# Binder edits against SutR: predict, then check

Target, the HTH-type transcriptional regulator SutR from Sporomusaceae (possibly one domain of it): MSFGKNVKLARIEKKLSLQELASLSGVSVSMLSKIERGEKTPTIRVAAQIAQGLRLSISYLLNDDFHASVSIVKKNQRKVLYDPVSKIESLIVSPANDVSALKIFQVSLPKSASTGTLPPLNAGGRIYLIVAKGKITVLLDSGIYDLAEGDCILFDANVTHEILNSGDDEAQYFSINDRYGLKLIPPAEFE

Starting binder, a 65-residue minibinder: PSVRLTRAELDAILDFLINSYAGAYRESPQGDPAPSPDDLRRLVREGSAEERQRFLERRFEIRQQ

Folding the sequences together gives this model.
Amino acid sequence: MSFGKNVKLARIEKKLSLQELASLSGVSVSMLSKIERGEKTPTIRVAAQIAQGLRLSISYLLNDDFHASVSIVKKNQRKVLYDPVSKIESLIVSPANDVSALKIFQVSLPKSASTGTLPPLNAGGRIYLIVAKGKITVLLDSGIYDLAEGDCILFDANVTHEILNSGDDEAQYFSINDRYGLKLIPPAEFE
Amino acid sequence: PSVRLTRAELDAILDFLINSYAGAYRESPQGDPAPSPDDLRRLVREGSAEERQRFLERRFEIRQQ
């Protein structure tokens, strides 16, 4: 998939006409049309103007993986990070490409294991945890929260937090890390 | 023998560790100093793929299931 095709897909997804993108990017309609059709390769400067007009990164528009409609990660394709000190395993479960703000990890905590205490960080984001097996305890500044299999908690990553296996056996949870803490903005209600 | 991670995998894993696992902030088994939060943020922002991969390999085992 070419840069021009990615520009067209992004423009249509954002419901912009060529004229609207031209106004936003400062690139002429004629030039945008040629670039979208693959008839002209933009300079880096023109590509940056188009990216700015779309409010997307230039790397987003250059990477064809960003526009895949379906991505599958089979279980046997997963990369596993194993800590030989704590015996904790972490697996990236979702597609790892940098298209999505959301990443999903599976974490296995042996009996009595803990992530350790994490201080507030300036990264800004939110974490959903869903218990897949066993019991965990989530320690936050706001309190201590015991979770059983199937329970879900949502919290800010920029607060002090720790996840502890509080059960008698191995615990497993999915961590859904929303890097930007995106919130849905409901449509404006008109009266 | 060690599993190579893509740039996208390195970004995702390091971002996860920074926010989710205090073991990333410890001294390596080989005696590398414990990184500060600023050290890890710098690694994520400015580190080469090789530097990121090496950081992980010195603290963790990387496997493919």

The site on the target combines strand residues K79 to D83 and I88 to I92, the nearby F105 and V107, and loop residues S114 to N122. Much of it is greasy, with charges at K79, D83, E89 and R179. The starting binder lays its first helix and the following loop across this surface, while its F60 to Q65 segment runs beside the target's K79 to D83 strand and shares backbone hydrogen bonds with it.

Structures and outcomes here come from a computational model; they are plausible, but nobody has tested them in the laboratory. Each design changes the current lead, which is replaced only when a design is predicted to be better.

## L5V

Please excuse the basic question, but what does L5V do to affinity for the target?

Prediction: Reduces it. The current lead stays. In the binder's opening loop, L5 rests against the target's K79; V5 has no steady contact there. The binder's S20 also loses its hydrogen bond to the target's N177. The shorter side chain probably reaches K79 less well.

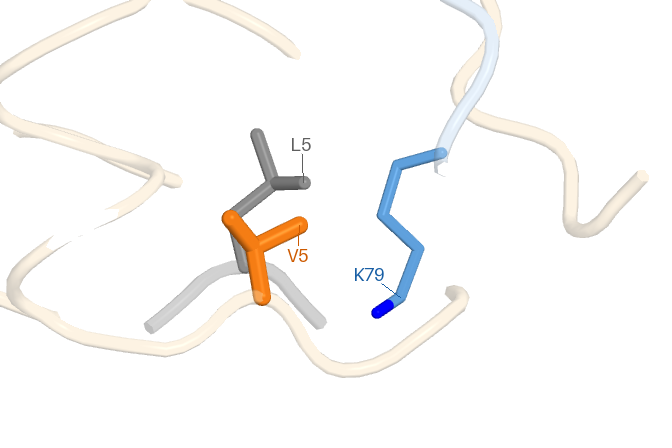
Close-up of L5V, old side chain gray, new one orange, and the target's K79 blue. Here and below, any dashes link polar atoms that lie close in one sampled model; some don't hold up in repeat predictions, and the text doesn't count them.

## R59E, E61Y and R63F

After R59E, E61Y and R63F, how well does this binder bind?

Prediction: Probably far less well than before, so the lead is unchanged. R59, at the end of helix 3, lies near the target's D83 and P84. E61 and R63 pair through their backbones with Y82 and V80, and R63 forms a salt bridge with E89. The model finds no reliable placement for the new design. Removing positive charge near D83 and E89 may contribute, but the three edits can't be separated.

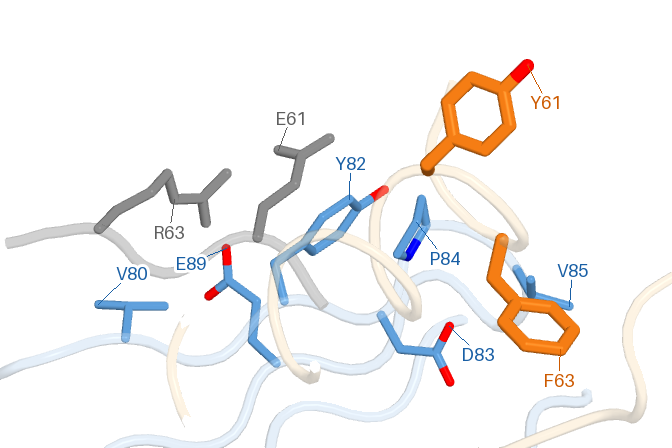
Close-up of R63F and E61Y, laid onto the earlier design's pose, with target residues including V80, Y82 and E89.

## F16K, L17H and I62E

Do F16K, L17H and I62E improve binding, or are they a liability?

Prediction: They're a serious liability, and the lead stands. In helix 1, F16 packs against the target's F105 and V107, and L17 against L81. I62, in the binder's strand, lightly meets V80 and L81. With all three changed, the predicted complex is no longer dependable. Charged or polar groups probably suit these greasy surroundings poorly, though no single edit can be blamed.

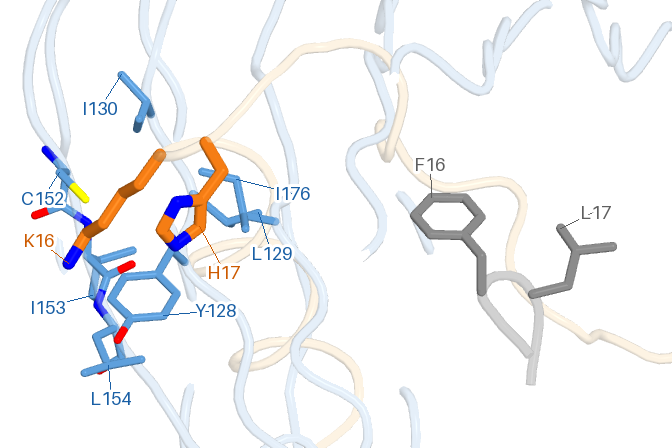
Close-up of F16K and L17H, laid onto the earlier design's pose, with target residues including Y128, I130 and L154.

## L5Q, F60Y and Q65A

Would the L5Q, F60Y and Q65A variant bind the target better or worse than the current lead?

Prediction: Much worse than the lead, which is kept. Yet the contacts look largely intact. Y60 still packs on the target's L81, Y82 and D83, and A65 keeps the backbone hydrogen bond to R78 while trading V80 for R78 as a packing partner. Q5 has only a light contact with K79, and the binder's I13 gains I92. These changes don't explain so large a predicted loss.

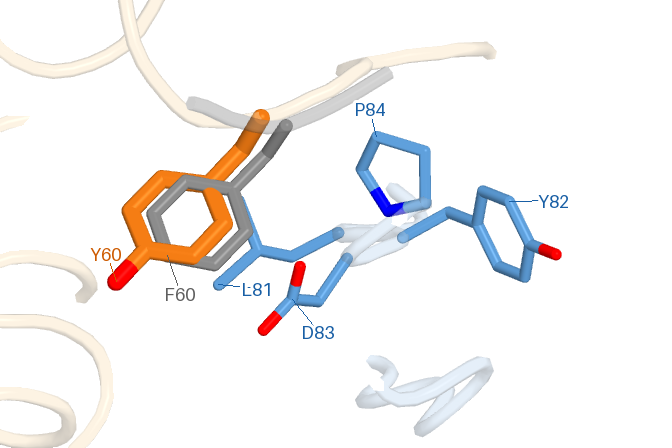
Close-up of F60Y, with the target's L81, Y82, D83 and P84.

## Y21R, R63Y and Q65Y

What do Y21R, R63Y and Q65Y, taken together, do to affinity for the target?

Prediction: They reduce it, and the lead remains. Y21, in the loop after helix 1, hydrogen-bonds to the target's D83 and S86; R21 bonds to S90 instead. Y63 keeps its backbone bond to V80 but replaces the salt bridge to E89 with a hydrogen bond. Y65 also bonds to E89 and packs on V80 and L91, while helix 1 gains contacts with I92 and S90. Losing the charge pair at R63 may outweigh these gains, but the edits came as a set.

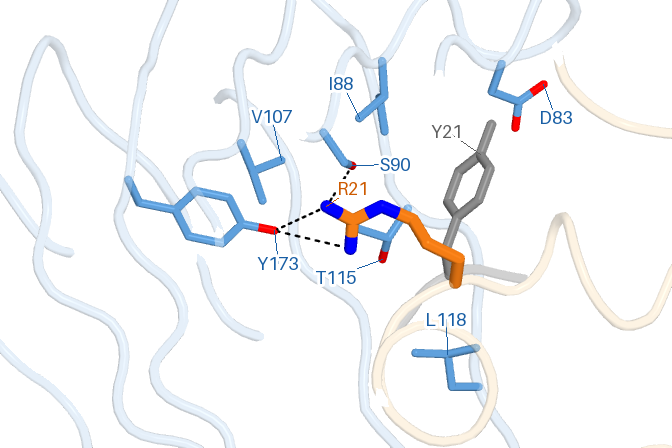
Close-up of Y21R, with target residues including D83, S90, V107 and T115.

## E9Q

After E9Q, how well does this binder bind?

Prediction: Probably about as well as before; the lead is retained. E9, in helix 1, forms a salt bridge with the target's K79 and packs on A96. Q9 keeps only the A96 contact, since a neutral side chain can't form a salt bridge. That bridge therefore seems to add little to predicted binding here, although small gains by I13 on F105 and D15 on R179 could offset its loss.

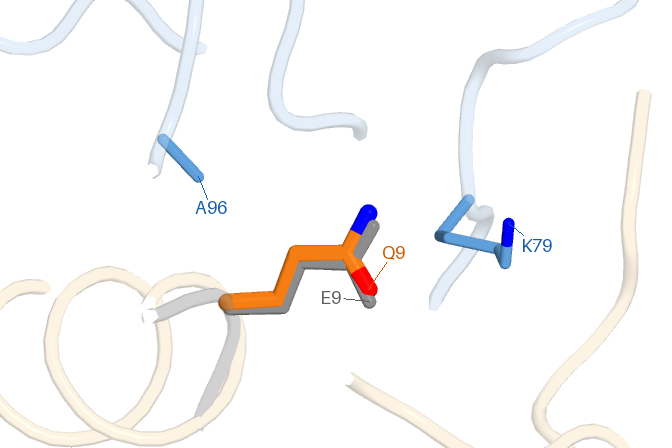
Close-up of E9Q, with the target's K79 and A96.

## P37A

Does P37A improve binding, or is it a liability?

Prediction: Neither; it's neutral, and the lead holds. P37, in helix 2, lightly meets the target's L121, and A37 does the same. Helix 1 picks up a few contacts, with E9 and I13 meeting I92 and D15 meeting R179, without a predicted benefit. A light contact exchanged for a similar one probably changes little.

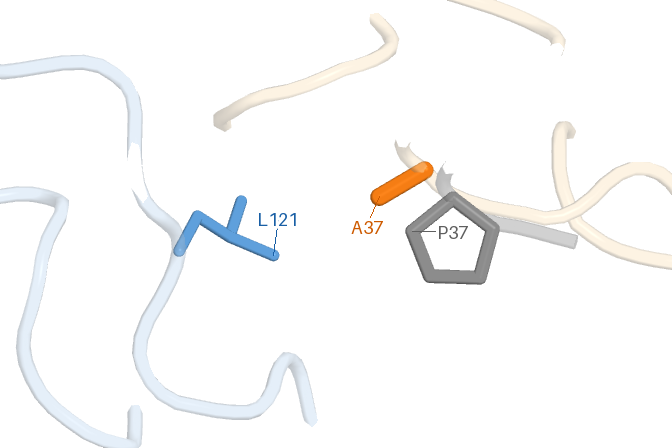
Close-up of P37A, with the target's L121.

## Q65F

Would the Q65F variant bind the target better or worse than the current lead?

Prediction: Neither; about the same, so the lead doesn't change. Near the binder's end, Q65 shares a backbone hydrogen bond with the target's R78 and packs on V80. F65 keeps both and adds packing on K75 and R78, but the binder's S20 loses its bond to N177. The extra packing may simply be balanced by that loss.

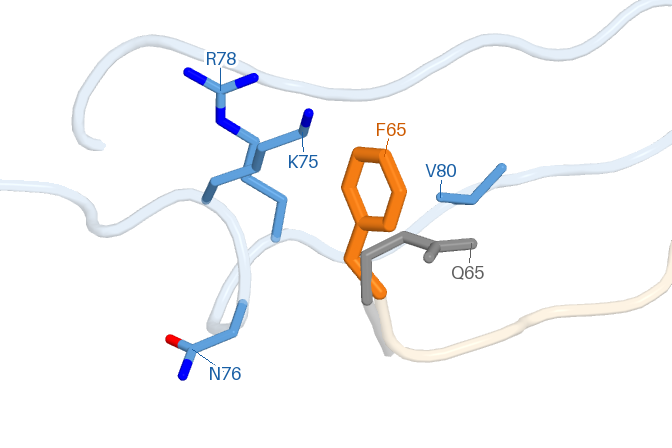
Close-up of Q65F, with the target's K75, N76, R78 and V80.

## R63Q

What does the single edit R63Q do to affinity for the target?

Prediction: Reduces it sharply, and the lead stays in place. R63 pairs with the target's V80 through its backbone, packs on V80 and Y82, and forms a salt bridge with E89. With Q63, the model can't place the binder reliably. Q carries no charge to pair with E89, which may matter. That can't be the whole story, because the design with Y63 also lacked the salt bridge yet kept a predicted interface.

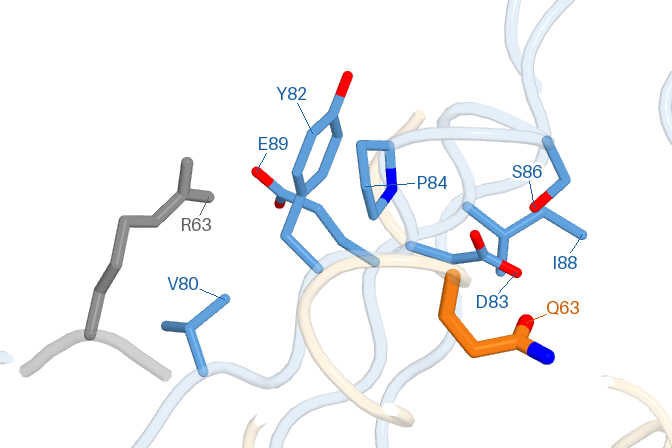
Close-up of R63Q, laid onto the earlier design's pose, with target residues including V80, Y82 and E89.

## S20L, A22M and Y25K

After S20L, A22M and Y25K, how well does this binder bind?

Prediction: Probably far less well than before; the lead survives. S20, in helix 1, hydrogen-bonds to the target's N177, whereas L20 packs on I127. In the next loop, M22 keeps the backbone bond to T115 and gains T117 and L118, while K25 swaps Y25's packing on L118 for a slight touch on P119. L20 can't make a side-chain hydrogen bond, a possible cost, but the edits aren't isolated.

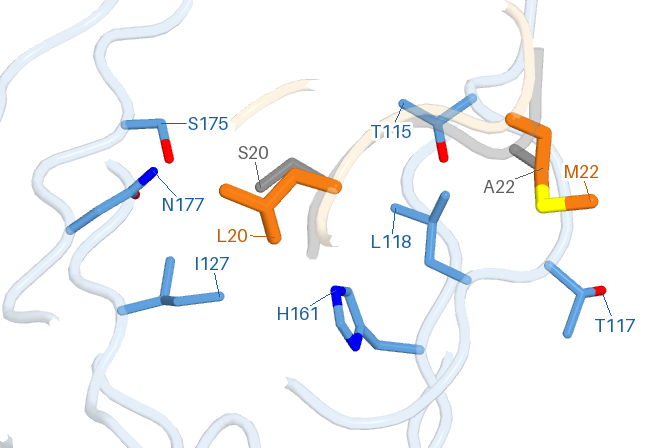
Close-up of A22M and S20L, with target residues including T115, L118, I127 and N177.

## I13F

Does I13F improve binding, or is it a liability?

Prediction: It improves binding, and this design becomes the current lead. In helix 1, I13 only grazes the target's L81 and F105. F13 packs on K79, V80, L81, L91, I92 and F105. The larger aromatic side chain probably covers this greasy patch better. The predicted gain comes even though R63 loses its salt bridge with E89 and Q65 its packing on V80.

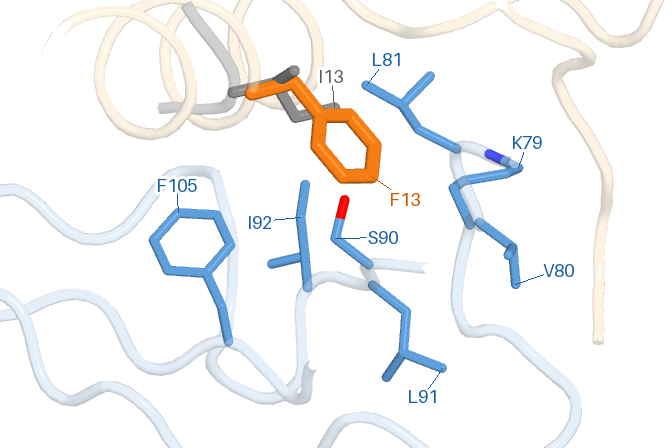
Close-up of I13F, with target residues including V80, L81, I92 and F105.

## F60I

Would the F60I variant bind the target better or worse than the current lead?

Prediction: Much worse than the lead, which carries on. F60, in the loop before the binder's strand, packs on the target's L81, Y82 and D83. With I60, the model gives no trustworthy complex. I is greasy but lacks an aromatic ring, so the ring itself may matter here.

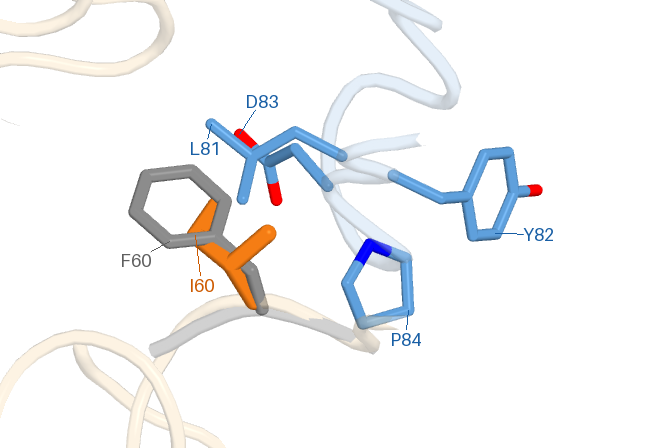
Close-up of F60I, with the target's L81, Y82, D83 and P84.

## D15E, N19T and S20N

What do D15E, N19T and S20N, all in helix 1, do to affinity for the target?

Prediction: They raise it, and this design takes over as the current lead. E15 still packs on the target's R179, although D15's salt bridge is gone. T19 keeps the backbone hydrogen bond to H161, and N20 keeps the hydrogen bond to N177. F16 and I62 each lose a contact. Nothing here explains the predicted gain, and the three edits share the credit.

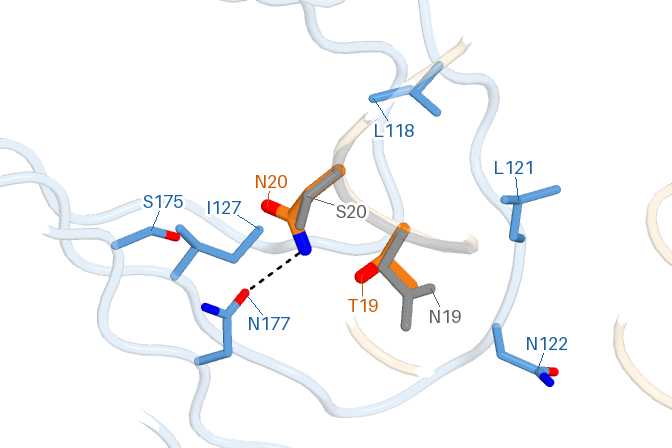
Close-up of N19T and S20N, with target residues including L118, I127 and N177.

## S36T

After S36T, how well does this binder bind?

Prediction: Probably about as well as before, so the lead is untouched. S36 sits in a loop with no steady target contact, and T36 has none either. A small polar residue replaces another away from the interface, so little change is unsurprising.

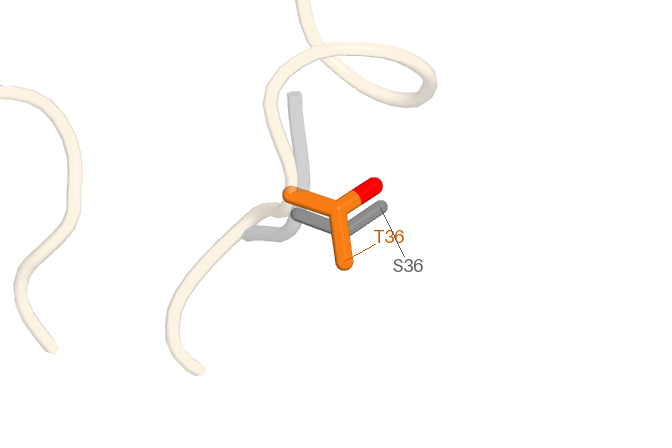
Close-up of S36T, with no target residue close enough to be drawn.

## R4P, V44L and R52K

Do R4P, V44L and R52K improve binding, or are they a liability?

Prediction: Neither; together they're neutral, and the lead stays put. P4 touches the target's K79 as lightly as R4 did, while positions 44 and 52, in helices 2 and 3, make no steady contact before or after. Elsewhere F16 gains S90 and A22 gains L118, but F13 loses F105. With so little direct contact at the edited positions, a small effect is reasonable.

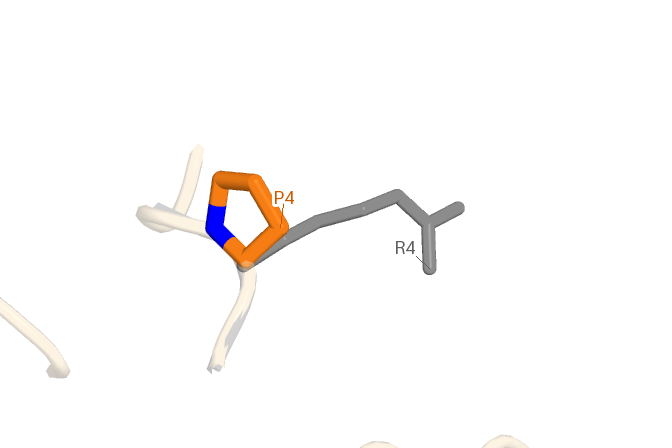
Close-up of R4P, with no target residue close enough to be drawn.

## F60W

Would the F60W variant bind the target better or worse than the current lead?

Prediction: Much worse than the lead, which remains. F60 packs on the target's L81, Y82 and D83; with W60, the model has no firm placement for the binder. W keeps an aromatic character but is larger, so it may not fit the space F60 uses.

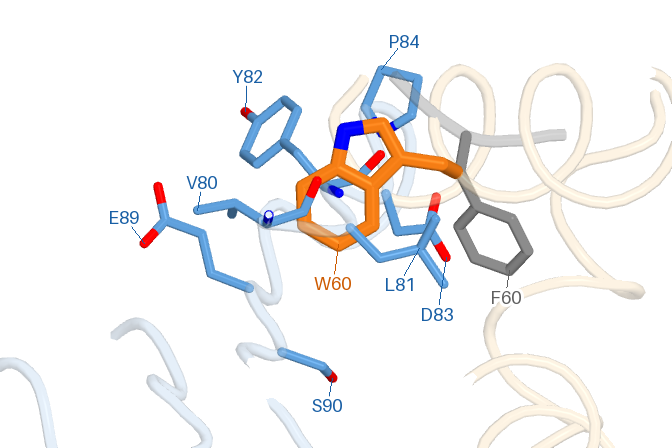
Close-up of F60W, laid onto the earlier design's pose, with target residues including L81, Y82 and D83.

## Y25A

What does Y25A do to affinity for the target?

Prediction: Leaves it alone, and the lead is kept. In the current lead, Y25 only brushes the target's L118 and L121, and A25 loses even that. E15 gains a salt bridge with K103 and a hydrogen bond to N177, while F13 loses F105 and P37 loses L121. So slight a contact was probably contributing little.

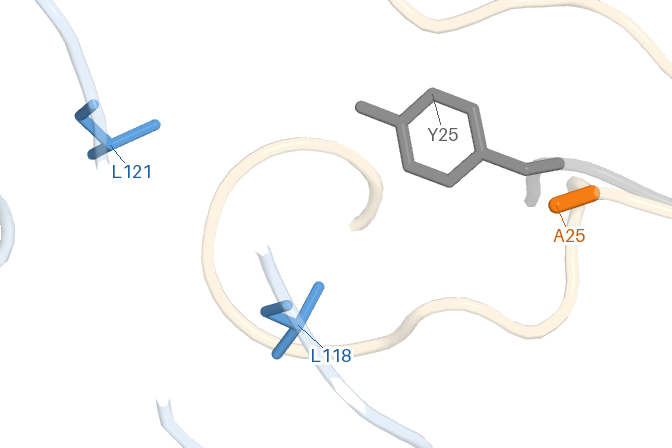
Close-up of Y25A, with the target's L118 and L121.

## R59A

After R59A, how well does this binder bind?

Prediction: Probably far less well than before, and the lead stands. R59 makes only light contact with the target's D83 and P84, yet with A59 the model can't settle on a complex. Losing a positive charge near D83 may matter, but such slight contacts don't fully explain the size of the effect.

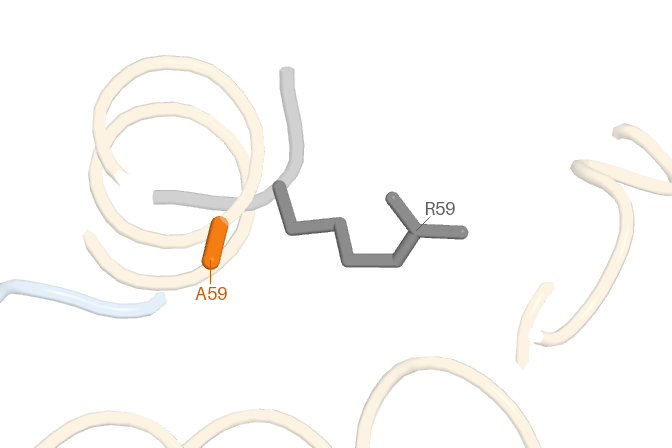
Close-up of R59A, laid onto the earlier design's pose, with no target residue close enough to be drawn.

## The final design

The overall best combines I13F with D15E, N19T and S20N, and is predicted to bind far better than the starting binder.

Final binder: PSVRLTRAELDAFLEFLITNYAGAYRESPQGDPAPSPDDLRRLVREGSAEERQRFLERRFEIRQQ

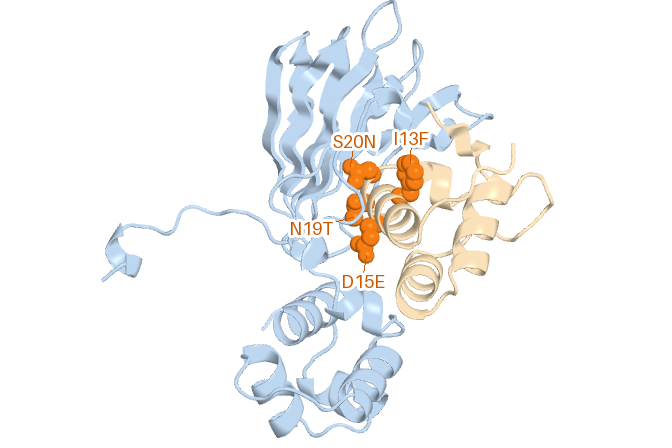
The whole final complex, target pale blue and binder pale orange, with side chains that differ from the start shown as orange spheres.

## What this target wants from a binder

The predictions favor a large aromatic side chain at binder position 13, where F covers the target's greasy patch from V80 to F105. They also favor F at position 60: I and W each lose the predicted complex, and Y appears only in a losing set. Greasy residues at 16 and 17 look worth keeping, though their evidence comes from a combined design. L5 is favored over the shorter V.

R59 and R63 are best kept as R. Their positive charge may suit the nearby D83 and E89, but the contacts only partly explain their importance. Position 20 seems to prefer a polar residue that can hydrogen-bond to N177, though both changes there came in sets.

Other positions are more forgiving: E9Q, P37A, Q65F, Y25A and S36T each leave predicted binding about the same. The main things to avoid are polar or charged groups facing the greasy patch, loss of positive charge at 59 or 63, and a change of size or shape at 60.